# Designing a minibinder against a Thiothrix ketosteroid isomerase homolog

The target was a ketosteroid isomerase homolog from Thiothrix, possibly one domain of the full protein. Its site combined a largely hydrophobic pocket, an adjoining strand and a proline-rich C-terminal tail.

Target sequence: MMNSIEQTLYETLHGWYEAIHLHDLQTAADMLTPDFRIVEHTEILDKAELLARLEDGMAYGTQTSELVDFNAQSQGDFAWATLRNCEVWTPNDAEPPMDLEFVETVIFQYLDGRWLIAHYHATNTNPLPPPDTEA

Starting binder, 85 residues: PYLGFRPDFDEAKYRLVRRVVLQQGDKRLVVDLLESADGDRALKVRVFNRDDRAVEAQIYKRSEWPGFLRYLSDDEAARVRALIA

All structures and binding effects here were computed, and none was measured in a lab. Each round made one or more swaps in the best binder so far, called the reference. Initially, the binder's N-terminal loop reached into the pocket, while its fourth strand and its helix lay against the tail.

## Around the binder's fourth strand

Round 1 combined S36->D, A54->P and I59->V, and the modelled interface held level. Binder P54 kept alanine's backbone hydrogen bond with target D99 and added packing on target M98. Position 36 had no stable contact, and 59 only grazed target P131. The swaps were not kept.

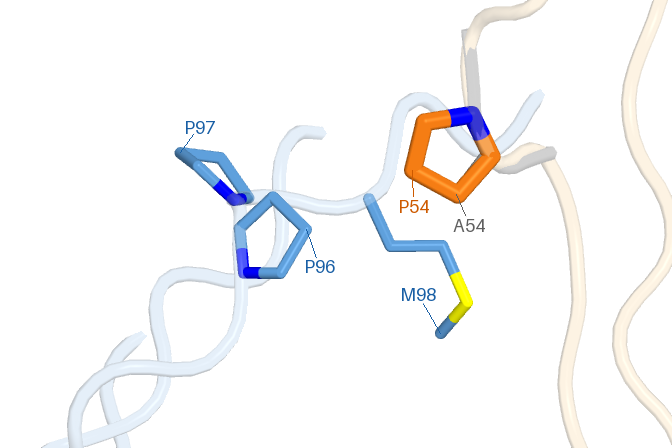
A54->P near target P96, P97 and M98, with the old side chain gray, the new one orange and target residues blue. Each close-up shows one of several predicted models, with close polar atoms joined by dashes; the text follows the consensus of the predictions, so the two can differ.

Round 2 tried R70->K, which tied by the score and was dropped. Neither side chain held a contact with the target from this helix position, and both are positively charged.

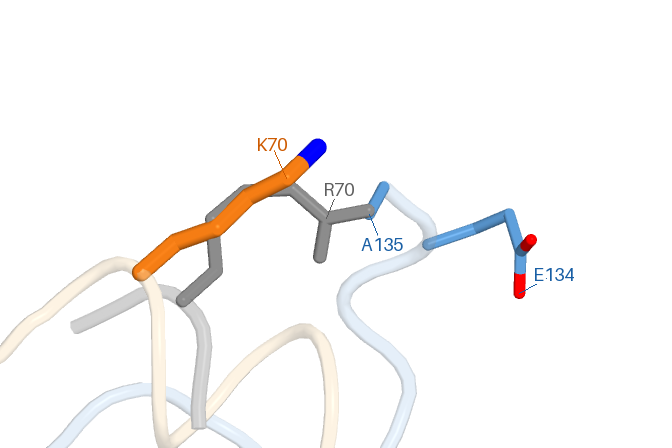
R70->K near target E134 and A135.

In round 3, E56->N improved the modelled interface greatly. The glutamate had hydrogen-bonded to target N124. Asparagine bonded to the backbone of target N126 instead and still packed on target L128, while binder F68 gained contact with target P129. A shorter, neutral amide probably suited this spot because burying a charge beside hydrophobic residues is costly. This design became the reference.

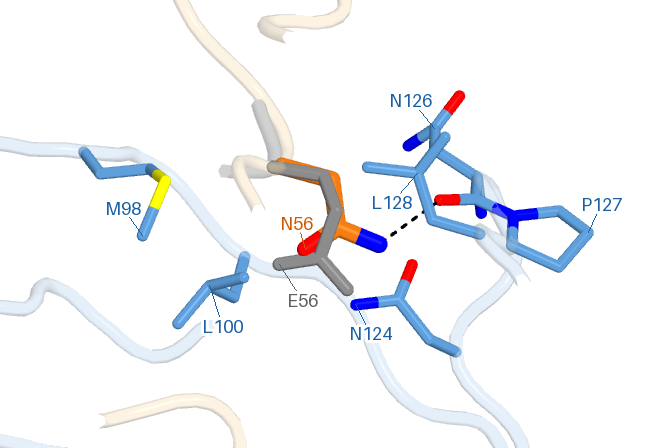
E56->N among target M98, L100, N124, N126, P127 and L128.

## The N-terminal loop and the tail-facing surface

Round 4 brought F5->Y, Q58->R and I59->F, and the result was far inferior by the score. Binder residue 5 left target Y60 and hydrogen-bonded to the backbone of target R53 and L54. Binder R58 spread across target L128, P130 and P131, while F59 stayed peripheral. The new hydroxyl may have displaced the loop, or the charge may have suited the nonpolar tail poorly, but neither was tested alone. All three were discarded.

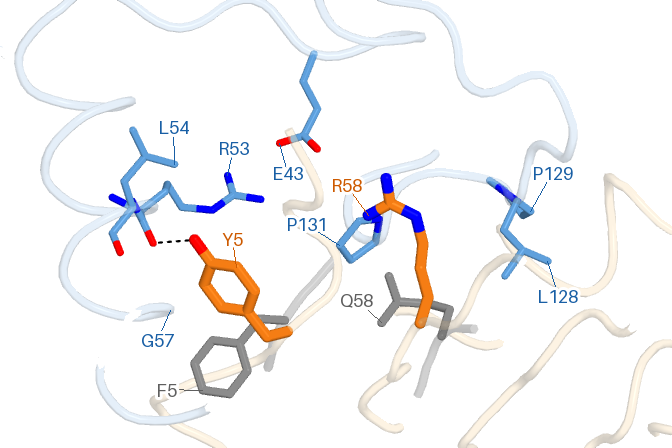
F5->Y and Q58->R with target R53, L54, G57, L128, P129 and P131.

With L3->Y, K27->R and Y60->F in round 5, the modelled interface deteriorated sharply. Binder residue 3 moved from target E40 and L50 to target Y60, W89 and M98, apparently displacing binder Y2, which lost its hold on target E87, W89 and M98. Binder residue 27 traded a hydrogen bond with target N126 for one to the P127 backbone. Binder F60, lacking a hydroxyl, lost the bond to target P129's backbone. Any of these could have contributed, and none was kept.

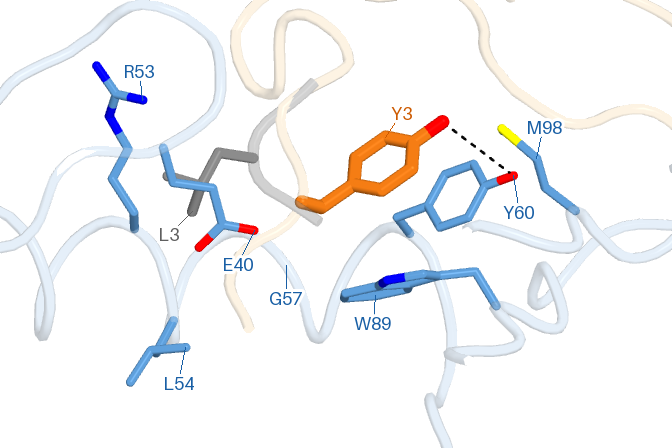
L3->Y with target E40, L54, Y60, W89 and M98.

Round 6 made P1->M, V55->I and Q58->Y, which came out much inferior by the score and were rejected. Proline had packed on target Y17, I38 and Y120. Methionine gave up I38, added W16 and I20, and hydrogen-bonded through its backbone to target E40 and Y120. Binder I55 stayed on target N126, and binder Y58 added target L128 to its P131 contact. As in round 4, a larger residue 58 accompanied the loss of binder R6's contact with target P131, which hinted at crowding.

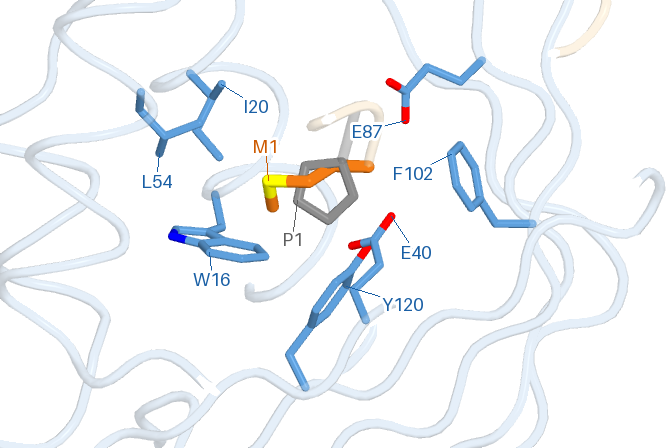
P1->M among target W16, I20, E40, L54, E87, F102 and Y120.

Round 7 tested P1->M alone, and the modelled interface was essentially unchanged. Methionine made the same pocket contacts as in round 6, and binder L3 lost target E40. The pocket seemed to accept either nonpolar residue, which pointed to the swaps at 55 or 58 as the likelier cause of the previous drop. The reference kept its proline.

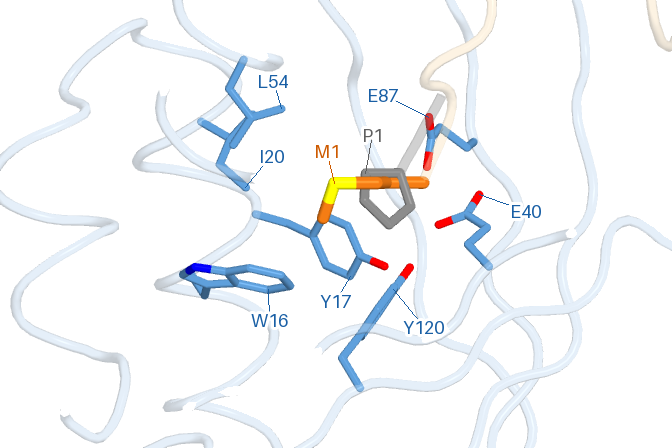
P1->M with target W16, Y17, I20, E40, L54, E87 and Y120.

## The first strand and the binder's loops

V21->T, in round 8, made no real difference by the score and was not adopted. This first-strand position had no lasting target contact with either of these similarly shaped residues.

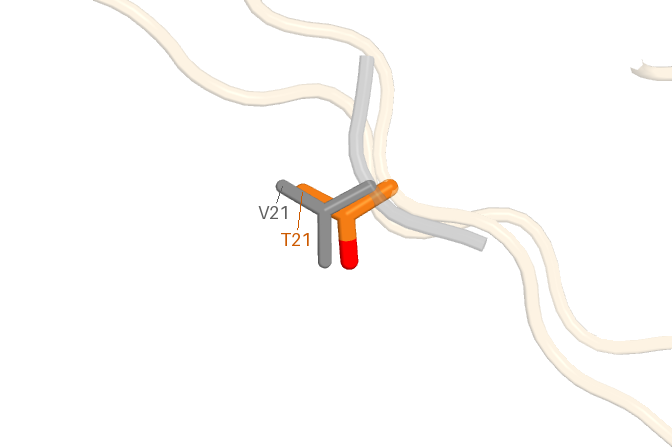
V21->T, with no target residue close enough to draw.

Round 9 introduced R6->L, and the modelled interface deteriorated badly. Leucine packed on target P131 as arginine had, and binder P1 lost target I38, but the contacts did not explain so large a fall. Arginine's charge or reach may have mattered near the tail's acidic end, so its packing alone was a poor guide. R6 stayed.

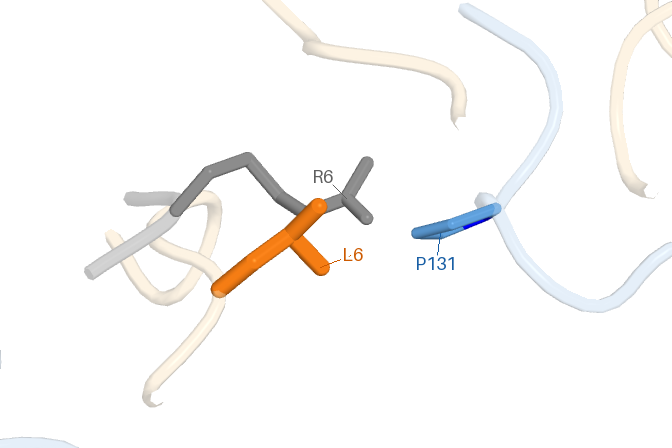
R6->L beside target P131.

In round 10, R53->K left the design level by the score. Binder R53 had formed a salt bridge with target D99, which lysine only brushed. The bridge apparently added little, as is common for ion pairs exposed to water. The reference stood.

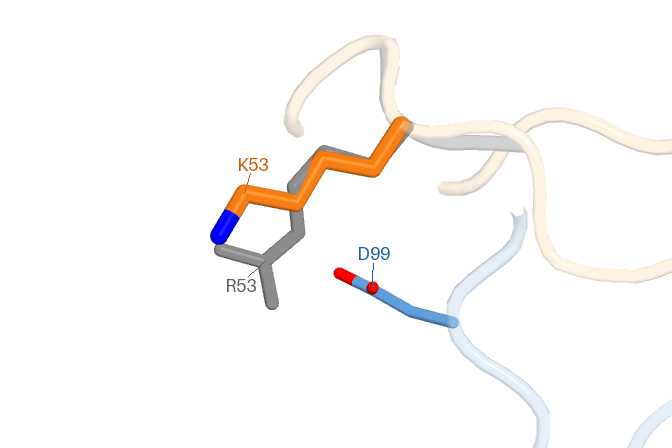
R53->K beside target D99.

## Where the tail meets the strand and helix

Round 11 combined R53->Q, N56->S and G67->A, and the modelled interface deteriorated steeply. Binder Q53 lost the bridge to target D99, and binder A67 lightly touched target P129, P130 and D132. Serine kept the hydrogen bond to target N126's backbone but no longer packed on L128. Since losing the bridge had been harmless, an underfilled position 56 or crowding at 67 seemed more plausible. Nothing was carried forward.

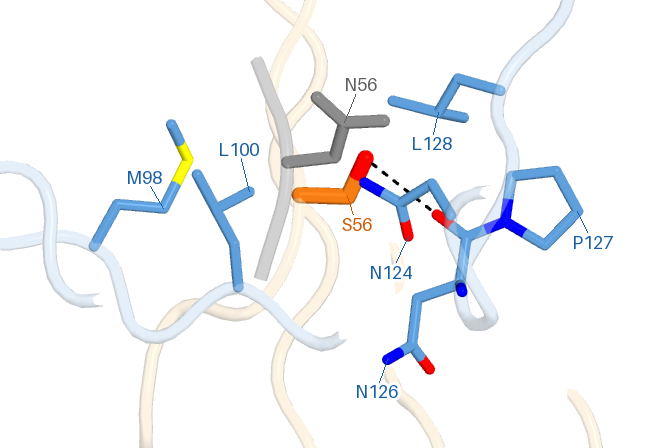
N56->S among target M98, L100, N124, N126, P127 and L128.

N56->Y alone, in round 12, proved far inferior by the score. Tyrosine hydrogen-bonded to target H41 and packed on target L100, N124, P127 and L128, but gave up the N126 backbone bond. The broader contact evidently did not compensate, perhaps because the ring was too bulky. Asparagine remained.

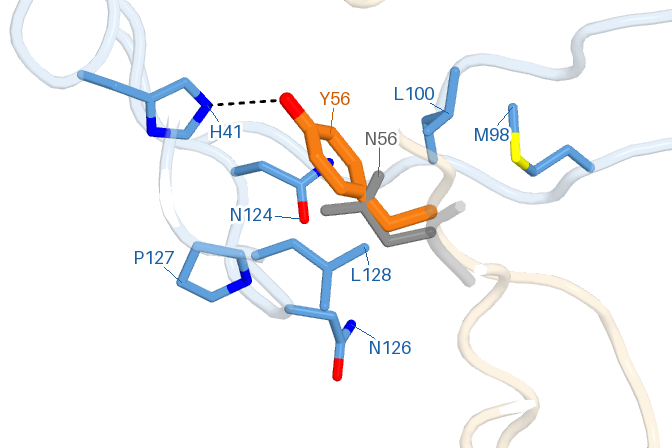
N56->Y with target H41, M98, L100, N124, N126, P127 and L128.

Round 13 tried F68->L, and the modelled interface stayed about even. Leucine scarcely reached target P129, where phenylalanine had packed, and binder K44 lost its salt bridge with target E95. Neither contact appeared essential, and the swap was set aside.

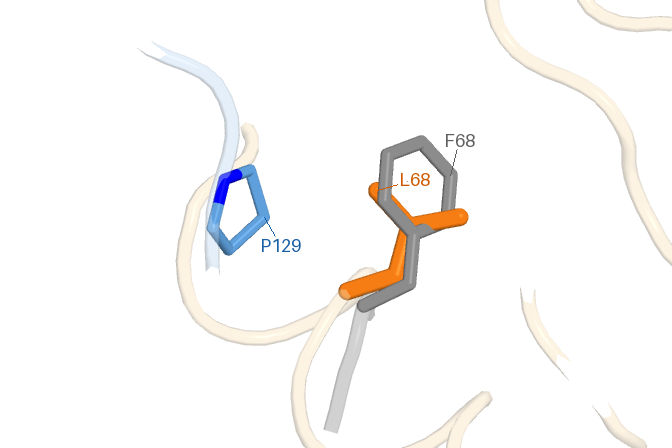
F68->L beside target P129.

## The pocket, the strand edge and the tail's end

Round 14 joined P1->M, A54->L and S63->K, giving a design plainly superior by the score. Binder M1 packed on target W16, Y17 and Y120, with backbone bonds to E40 and Y120. Binder L54 added packing on target M98 and kept the D99 backbone bond. Binder K63 packed on target T133, which serine had only skimmed, and its charge may have complemented the acidic tail. All three entered the new reference.

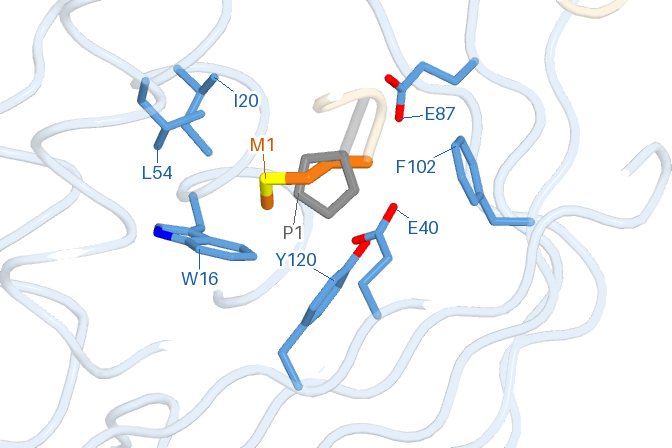
P1->M among target W16, I20, E40, L54, E87, F102 and Y120.

Reverting one of them with L54->A in round 15 left the modelled interface much the same. Alanine retained both the target M98 packing and the D99 backbone bond, so leucine's bulk seemed unnecessary. With P1->M also neutral alone, K63 was the likeliest source of the gain, though it was never isolated and the swaps may have cooperated. L54 stayed in the reference.

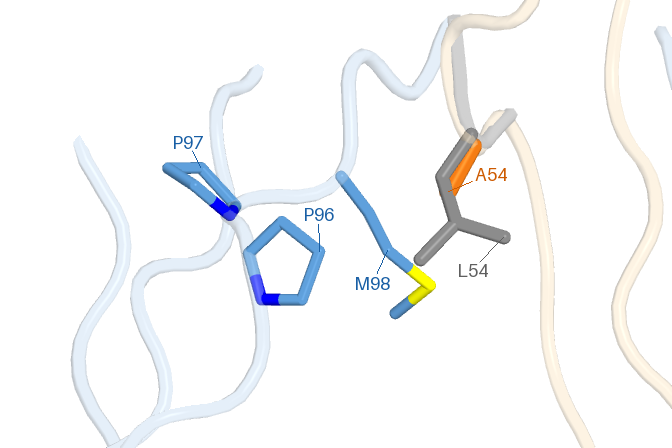
L54->A near target P96, P97 and M98.

Round 16 made R53->L, another tie by the score. Leucine hardly met target D99 and could form no salt bridge, which supported the view that this position needed no charge. The swap was not retained.

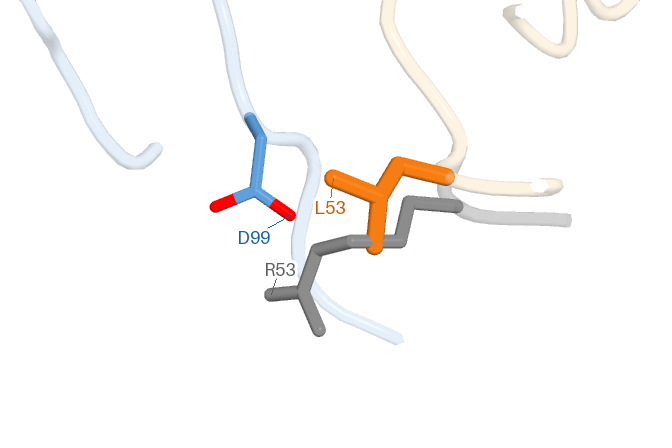
R53->L beside target D99.

In round 17, L54->D, Y60->L and K63->I made the modelled interface deteriorate heavily. Binder D54 kept its contacts but placed a negative charge near target D99. Binder L60 lost both the hydrogen bond and the packing at target P129, and binder I63 lost target T133. Binder R6 and Q58 also came off target P131. A loosened grip on the tail was a plausible cause, though the swaps could not be separated. All were rejected.

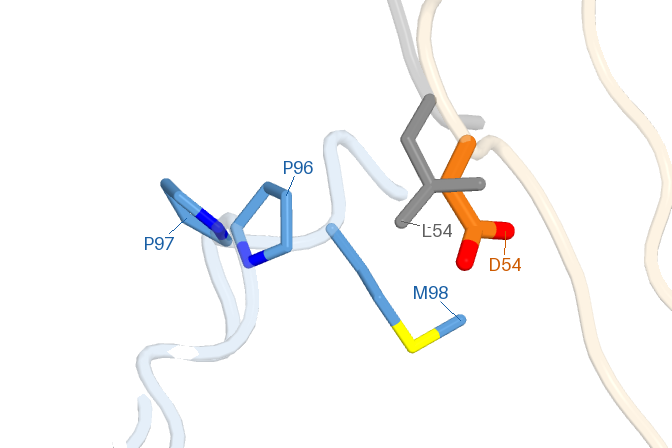
L54->D near target P96, P97 and M98.

## What this target wants from a binder

The best design came from round 14 and carried P1->M, A54->L, E56->N and S63->K. It was far superior to the start by the score, and its interface was predicted with confidence.

Final binder: MYLGFRPDFDEAKYRLVRRVVLQQGDKRLVVDLLESADGDRALKVRVFNRDDRLVNAQIYKRKEWPGFLRYLSDDEAARVRALIA

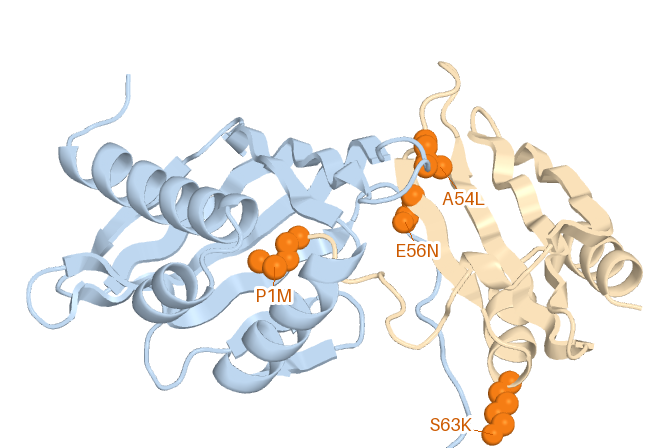
The final complex, with the target pale blue, the binder pale orange and side chains that differ from the start as orange spheres.

The predictions favored a compact, neutral amide at binder position 56, able to bond to target N126's backbone while packing on L128. Glutamate and tyrosine were both much worse there. They also favored arginine over leucine at binder position 6. Less certainly, because the evidence came from combined swaps, they favored binder Y60 for its ring and hydroxyl against target P129, and binder K63 beside target T133.

At the pocket, the models accepted proline or methionine at binder position 1, followed by Y2, L3 and F5 as aromatic and aliphatic contacts. Binder position 54 supplied a backbone bond to target D99 and tolerated alanine, proline or leucine. The salt bridge from binder 53 and the ring at binder 68 were dispensable.

Swaps to treat warily were tyrosine at binder 3 or 5, larger residues at 58, serine at 56 and aspartate at 54, although each appeared only alongside other changes. Extra contacts alone did not reliably improve predicted binding.